Reading a monooxygenase minibinder through its side chains

The starting design is a helical, arginine-rich minibinder of 65 residues, and the prediction finds no settled way for it to sit on its target, a monooxygenase from Streptosporangiaceae. Every structure and binding effect described here is computed, and none has been measured.

The target sequence, which may be a single domain of the enzyme: MIDSVRLRRVLGRYPTGVVVIAAMSDGEPHGFTVNSFTSVSLDPPIVGFCAAHTSTTWPRIRDAGAFTISVLGVGQADVCRSFSAKGSDRFAGVEWSAPDGGHPAIGGALAWLDCVMSVCHVVGDHELILASVVAMTTNEVDDDPLVFHGGRLGRMCAESLAAAPAGRGCHPGW

The starting binder: DRERLERVLERMVIRAARRYPNDLNKLYRIFRPILSAAIRYASLEFVRRAQRLVVEALEEARRRQ

Here is the predicted structure of the unmutated complex.
Amino acid sequence: MIDSVRLRRVLGRYPTGVVVIAAMSDGEPHGFTVNSFTSVSLDPPIVGFCAAHTSTTWPRIRDAGAFTISVLGVGQADVCRSFSAKGSDRFAGVEWSAPDGGHPAIGGALAWLDCVMSVCHVVGDHELILASVVAMTTNEVDDDPLVFHGGRLGRMCAESLAAAPAGRGCHPGW
Amino acid sequence: DRERLERVLERMVIRAARRYPNDLNKLYRIFRPILSAAIRYASLEFVRRAQRLVVEALEEARRRQ
Repeated sequence: MIDSVRLRRVLGRYPTGVVVIAAMSDGEPHGFTVNSFTSVSLDPPIVGFCAAHTSTTWPRIRDAGAFTISVLGVGQADVCRSFSAKGSDRFAGVEWSAPDGGHPAIGGALAWLDCVMSVCHVVGDHELILASVVAMTTNEVDDDPLVFHGGRLGRMCAESLAAAPAGRGCHPGW
Repeated sequence: DRERLERVLERMVIRAARRYPNDLNKLYRIFRPILSAAIRYASLEFVRRAQRLVVEALEEARRRQ
């Protein structure tokens, strides 16, 4: 038997990064976090993510058709909290900028991807979005990523990168 | 006919870039359905070319801001 609580627990064994998807719409910034971000194609450059049907923010970003994706660093758990808060100003207290005609880039992020949405599929209780990458930048500061694992926000453990023989619970590099 | 679709989509990209060379928001709205159609129905070789044309147009529009 597969139910949502059990499935979420099993999927929680798979660690992910965290990104903010953000766009300007009607002169106002909109954004939300996802942990479902993935590369899809290198050439042409295509990325993907999923948005829940219950999201009140995704429709505003979807209607814009273009957005910026910001990859969060280890020191940015508070940014996730800001985008989870109920209320009208999720960007209050968050450092961000957008050029004219552009979309919000979260300050201090590890990397930024400017995207044009190309495909949006309704699949179960989510939409699967594919987006063409039309510009990208990495932060000059090379911080560790923010990690989502086991339903919690955390960081990479430096000790788990020490080479250990297979079978000790450490993963080999790729 | 895939070749006809590819010719129409390419013409649409070029036309939009010429008509709205400074308007990023308009270009985003025009390019979205073109890229969607290309990814779904066109050859991989065409998708690569179309996306390069789109990137070039958007970069030029950003420089003119």

Each candidate in this ranked series makes one or more substitutions in the parent, meaning the best binder so far. A substitution is carried forward only when its candidate becomes the new parent.

The first candidate, p.Arg40Val in the binder's second helix, is predicted to bind worse than the start. A long, charged side chain gives way to a short, branched one that is generally less at home in a helix. Neither design has a dependable placement, so no particular contact can be blamed.

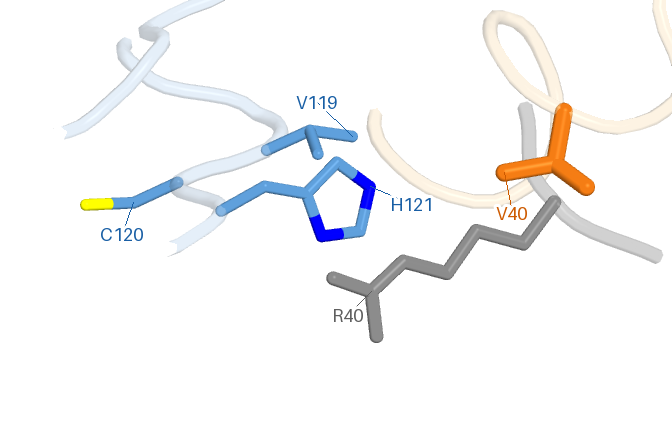
The p.Arg40Val site, with the old side chain in gray, the new one in orange, and target Val119, Cys120 and His121 in blue. Here and below, any dashes link polar atoms that lie close in one sampled model; a bond that most other predictions lack is treated as absent in the text.

With p.Arg32Thr, two turns earlier on that helix, the modelled interaction stays about the same. Shortening the side chain and removing its charge leaves the binder's position unresolved, and the parent keeps its arginine.

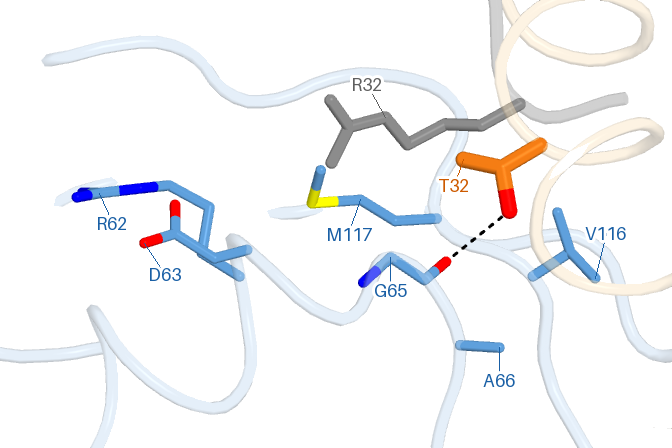
Binder p.Arg32Thr beside target Asp63, Gly65, Val116 and Met117.

The pair p.Tyr28Arg + p.Ile39Leu comes out behind in the prediction. Both lie in the second helix, where one trades an aromatic ring for a positive charge and the other moves a branch in a hydrophobic side chain. Their effects cannot be separated here.

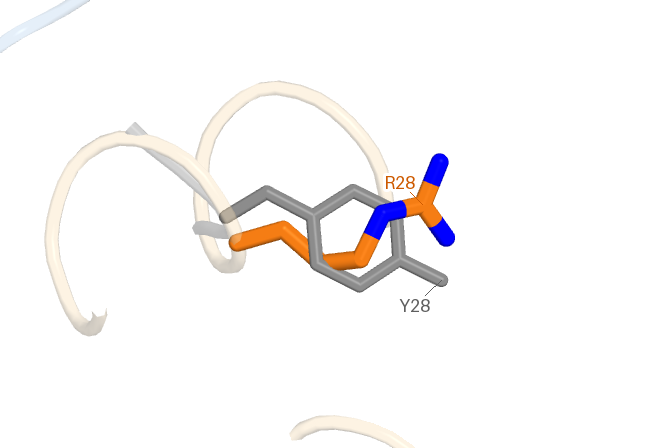
The p.Tyr28Arg site, with the old binder laid onto the new pose and no target residue near enough to draw.

In the third helix, p.Gln51Arg is expected to hurt. It replaces a neutral amide with a longer, positively charged group. Either size or charge could be responsible, but the binder's placement is too uncertain to tell.

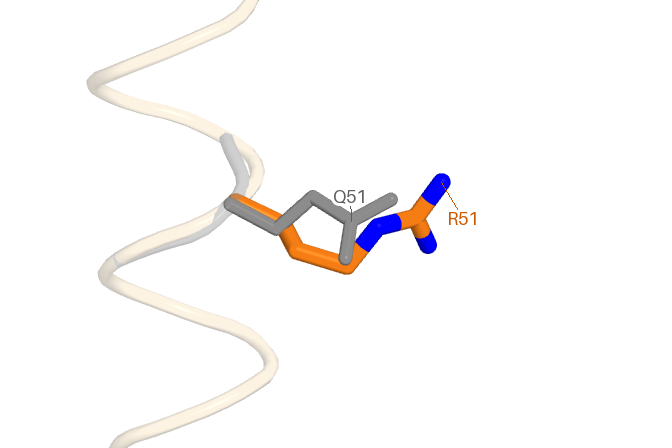
The p.Gln51Arg site, with the old binder overlaid on the new pose and no target residue within drawing range.

Putting p.Ile39His into the second helix makes little difference to predicted binding. A hydrophobic side chain becomes a more polar ring, though without a defined interface this says little about what the position prefers.

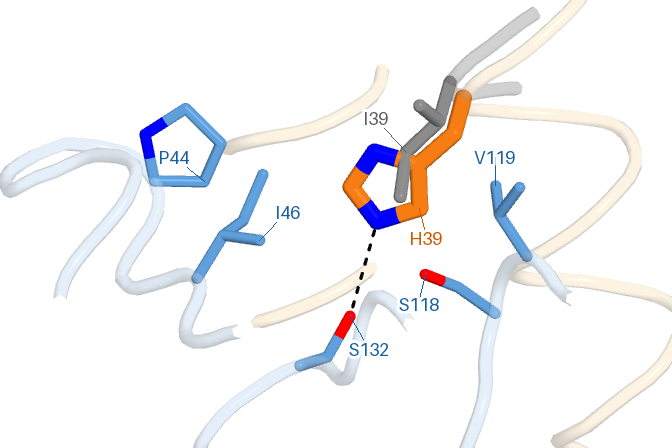
Binder p.Ile39His with target Pro44, Ile46, Ser118, Val119 and Ser132.

The candidate p.Tyr28Gln + p.Arg48Asn is a poorer predicted binder. Neutral amides replace a ring on the second helix and a positive charge on the third. There are no trustworthy contacts to show which loss matters.

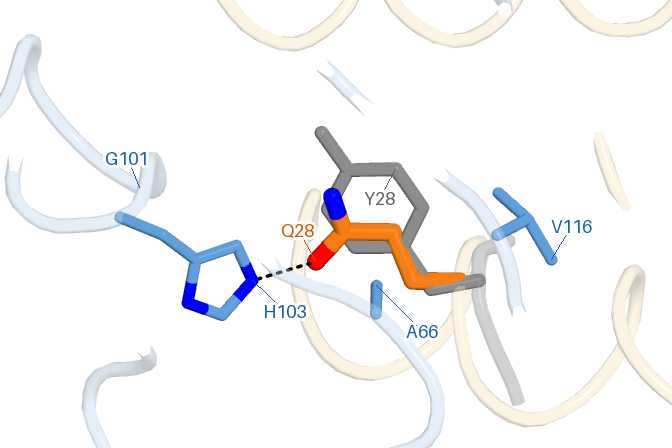
Binder p.Tyr28Gln among target Ala66, Gly101, His103 and Val116.

Near the end of the third helix, p.Arg62Ser leaves the prediction essentially level. The binder sheds a long, charged side chain and still has no clear place on the target.

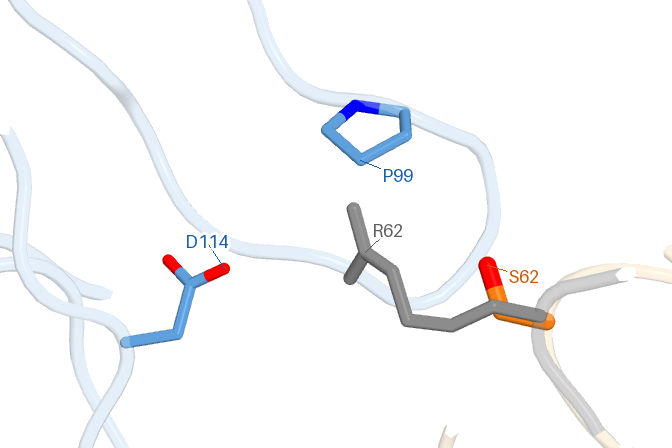
Binder p.Arg62Ser near target Pro99 and Asp114.

With p.Arg48Asn + p.Gln65Lys, the modelled interaction gets weaker. The pair removes a positive charge from the third helix and adds one at the binder's tail, again without a reliable pose. Both candidates containing p.Arg48Asn have fallen behind, which casts suspicion on it without isolating it.

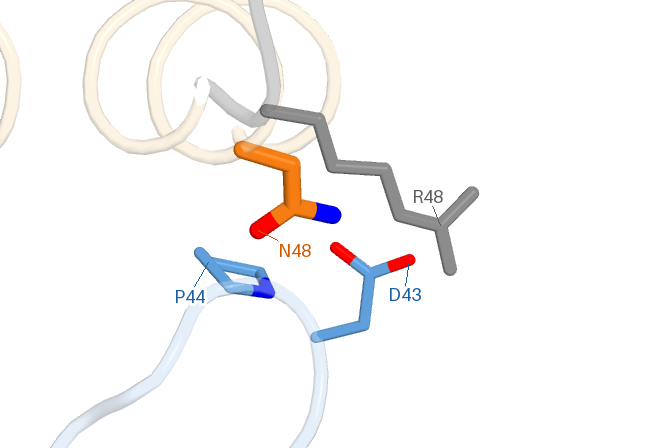
Binder p.Arg48Asn with target Asp43 and Pro44.

The combination p.Gln51Asn + p.Val55Ser, one turn apart on the third helix, is predicted to bind far better. Where the parent has no definite position, this binder settles on a site. Its Asn51 rests against target Pro45 and hydrogen-bonds to the backbone of target Val133, while its Ser55 lies against target Val134 and bonds to that residue's backbone.

Short polar side chains plausibly let the helix approach this strand and satisfy its exposed backbone groups. The credit belongs to the pair, and both substitutions enter the new parent.

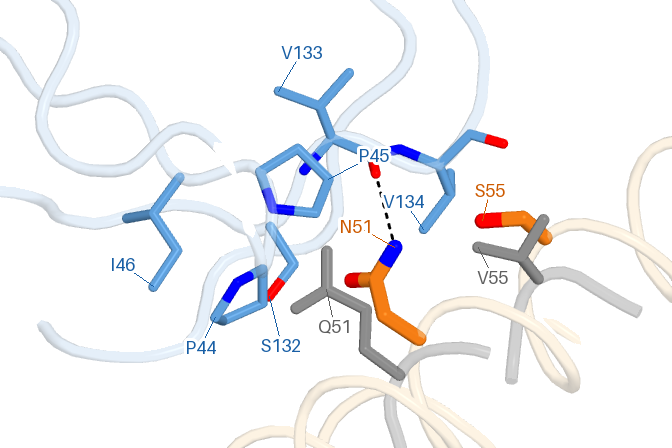
Binder p.Gln51Asn + p.Val55Ser with target Pro44, Pro45, Val133 and Val134.

On this parent, p.Tyr28Ser comes out far behind in the prediction. The binder's tyrosine lies against target Ala66, His103 and Val116, and with serine the whole pose becomes uncertain again. Serine keeps a hydroxyl but has neither the ring's reach nor its broad surface, which suggests that the ring anchors the second helix.

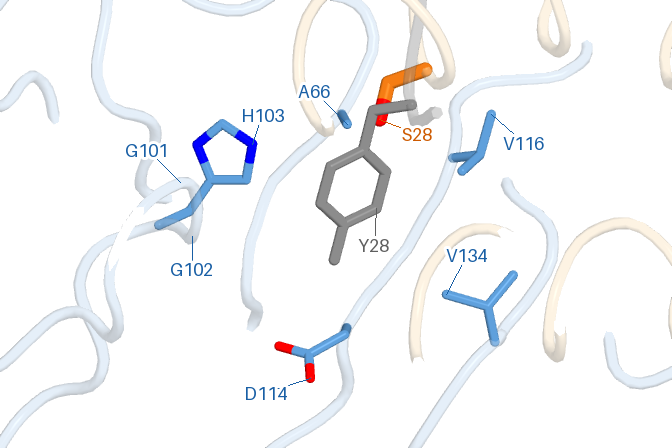
Binder p.Tyr28Ser among target Ala66, Gly101, His103 and Val116.

Together, p.Arg32Ser + p.Arg40Gln make a better predicted binder. At binder position 32, arginine's packing against target Gly65, Val116 and Met117 gives way to a serine hydrogen bond with the Met117 backbone. Position 40 stays peripheral: arginine grazes target Ser118 and Val119, and glutamine grazes Val119 and His121.

Elsewhere, binder Tyr28 gains a hydrogen bond to the backbone of target Gly101 and loses contact with target Val116. Binder Ser55 loses its backbone bond to target Val134, and binder Arg62 its salt bridge to target Asp114. These mixed changes offer no simple explanation for the gain. Both substitutions are carried forward.

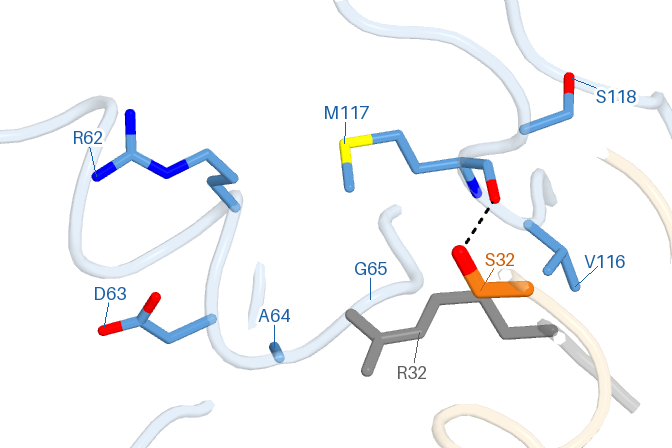
Binder p.Arg32Ser beside target Gly65, Val116, Met117 and Ser118.

With p.Val47Gln in the third helix, the modelled interaction gets much stronger, and this candidate becomes the parent. Both side chains sit against target Pro44, while binder Leu44 loses its contact with that proline. The contacts do not account for so large a gain. Glutamine generally favors a helix more than valine does, and that may contribute.

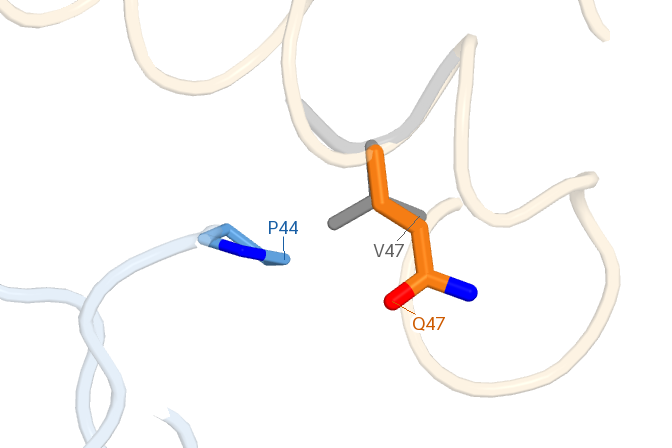
Binder p.Val47Gln next to target Pro44.

The pair p.Ile39Leu + p.Asn51Gln is predicted to bind far worse. Leucine keeps isoleucine's contact with target Ile46. Glutamine, like asparagine, touches target Pro44 and Pro45 and bonds to the Val133 backbone, and it even adds a hydrogen bond to target Ser132.

However, binder Ser55 no longer rests on target Val134. The longer amide may hold the helix away from the strand, though leucine's different shape could also be responsible. An added hydrogen bond does not guarantee a better design.

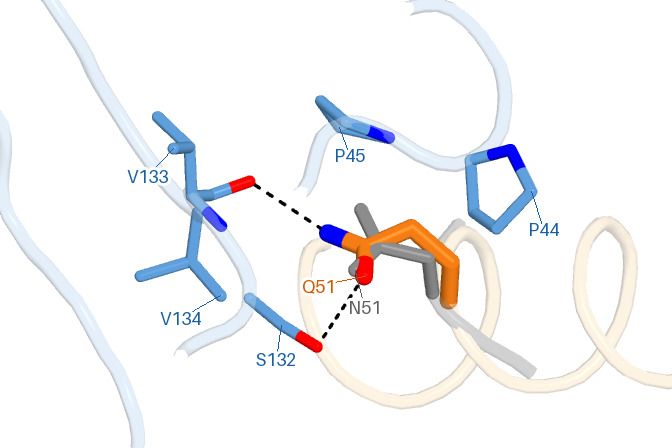
Binder p.Asn51Gln with target Pro44, Pro45, Ser132, Val133 and Val134.

In the second helix, p.Leu35Gly is expected to hurt a great deal. Leucine covers target Val116, whereas glycine only brushes target Ser118. The likely costs are a lost hydrophobic contact and a less stable helix, since glycine makes the backbone more flexible.

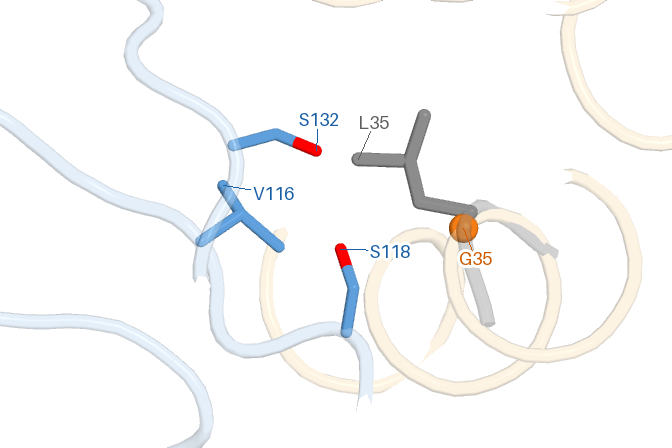
Binder p.Leu35Gly with target Val116, Ser118 and Ser132.

The prediction for p.Arg48Lys is about level with the parent. The binder's arginine lies against target Asp43 and Pro44, forming both a salt bridge and a backbone hydrogen bond with Asp43. Lysine retains only the packing against Asp43, so a long, positive side chain nearby may be enough without those exact bonds. The parent keeps arginine.

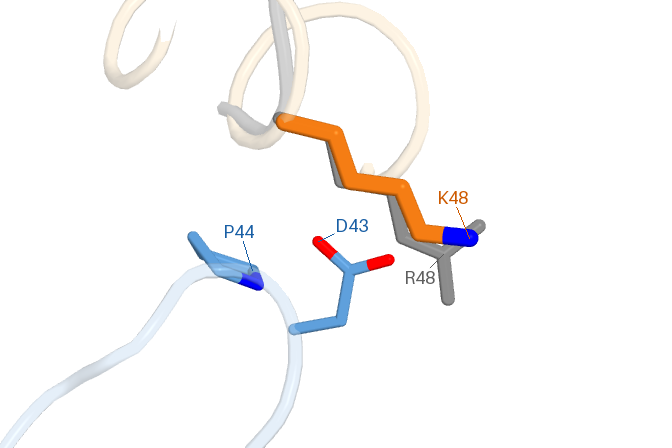
Binder p.Arg48Lys beside target Asp43 and Pro44.

Combining p.Tyr28Arg + p.Gln65Arg gives a poorer predicted binder. Binder Arg28 preserves the contact with target Ala66 and the bond to the Gly101 backbone, but loses target His103. At the binder's tail, either residue at position 65 touches target Asp100. The missing ring is a plausible cause, although the pair does not isolate it.

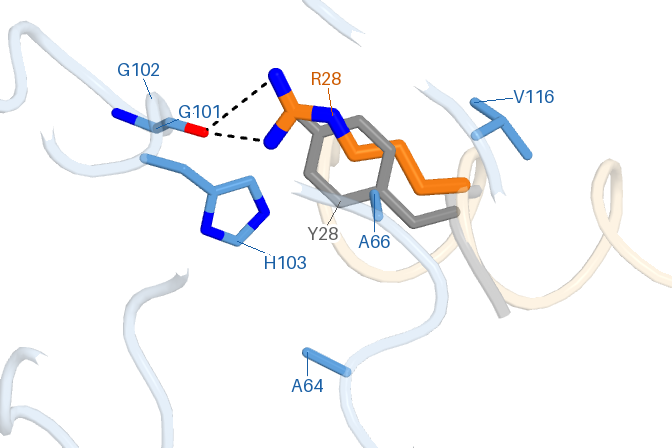
Binder p.Tyr28Arg among target Ala66, Gly101, His103 and Val116.

With p.Pro33Phe, predicted binding is essentially unchanged, and the parent stands. Neither residue at this second-helix position makes a consistent contact with the target, so the added ring appears to have nothing to engage.

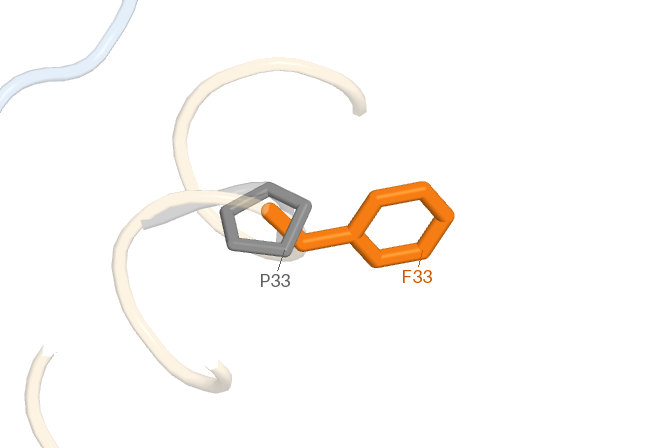
The p.Pro33Phe site, with no target residue close enough to show.

The candidate p.Arg48Glu comes out far behind in the prediction. Arginine's contacts with target Asp43 and Pro44 give way to a binder that cannot be reliably placed. Repulsion between glutamate and target Asp43 is the natural inference, consistent with lysine being tolerated and with both asparagine-containing candidates falling behind.

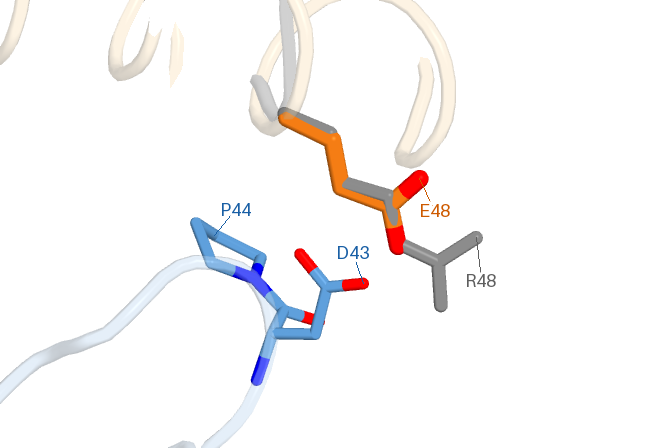
Binder p.Arg48Glu with target Asp43 and Pro44.

Restoring arginine through p.Ser32Arg leaves the modelled interaction about as strong as before. The bond to the target Met117 backbone is exchanged for packing against target Gly65, Val116 and Met117. Binder Tyr28 regains target Val116 but loses its bond to Gly101, binder Ile39 picks up target Ser118, and binder Ser55 again bonds to the target Val134 backbone.

The two arrangements seem comparable, and serine stays. This hints that p.Arg40Gln mattered in the earlier pair, but binder position 47 has changed since, so the comparison is indirect.

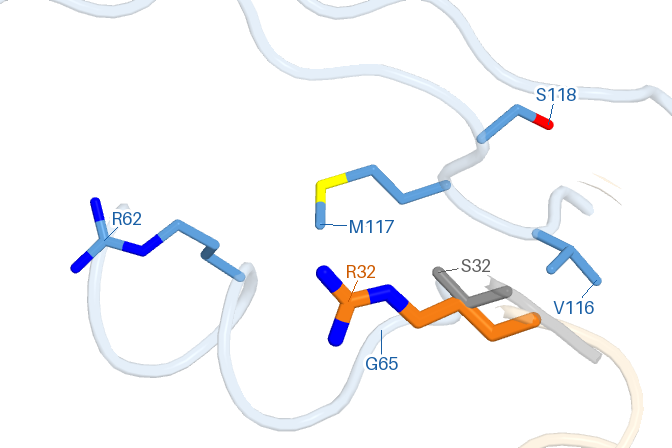
Binder p.Ser32Arg beside target Gly65, Val116, Met117 and Ser118.

The best design overall carries p.Arg32Ser + p.Arg40Gln + p.Val47Gln + p.Gln51Asn + p.Val55Ser. It is predicted to bind far better than the start, with a confidently modelled interface.

Its sequence: DRERLERVLERMVIRAARRYPNDLNKLYRIFSPILSAAIQYASLEFQRRANRLVSEALEEARRRQ

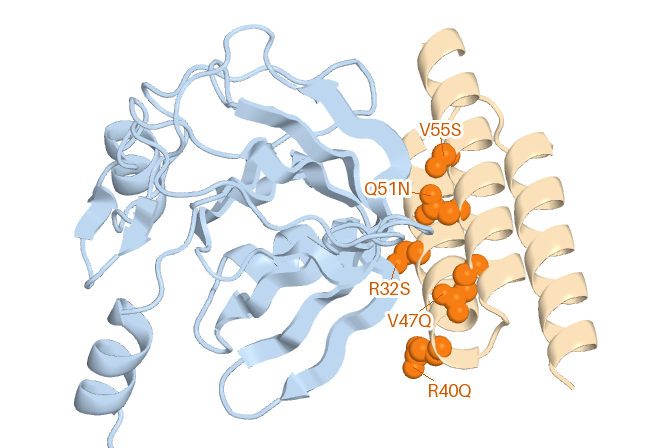
The whole final complex, with the target in pale blue, the binder in pale orange and side chains that differ from the start as orange spheres.

Against this target, the predictions favor two helices laid across a patch of strands and neighboring loops. On the binder's second helix, they favor tyrosine at position 28 against target Ala66 and His103, and leucine at 35 over target Val116. Binder position 32 accepts serine or arginine, and glutamine at 40 sits by target Val119. Binder Ile39 meets target Ile46, though its preferences are less clear. Binder Leu24, Ser36 and Leu58 contact target Gly101, Ser118 and Val134 respectively, but are never varied.

On the third helix, the predictions favor glutamine at 47 beside target Pro44, a positive side chain at 48 facing target Asp43, and the short polar pair Asn51 and Ser55 along target Val133 and Val134. They argue against shrinking binder Tyr28 to serine or Leu35 to glycine, placing a negative charge at 48, or combining leucine at 39 with the longer glutamine at 51.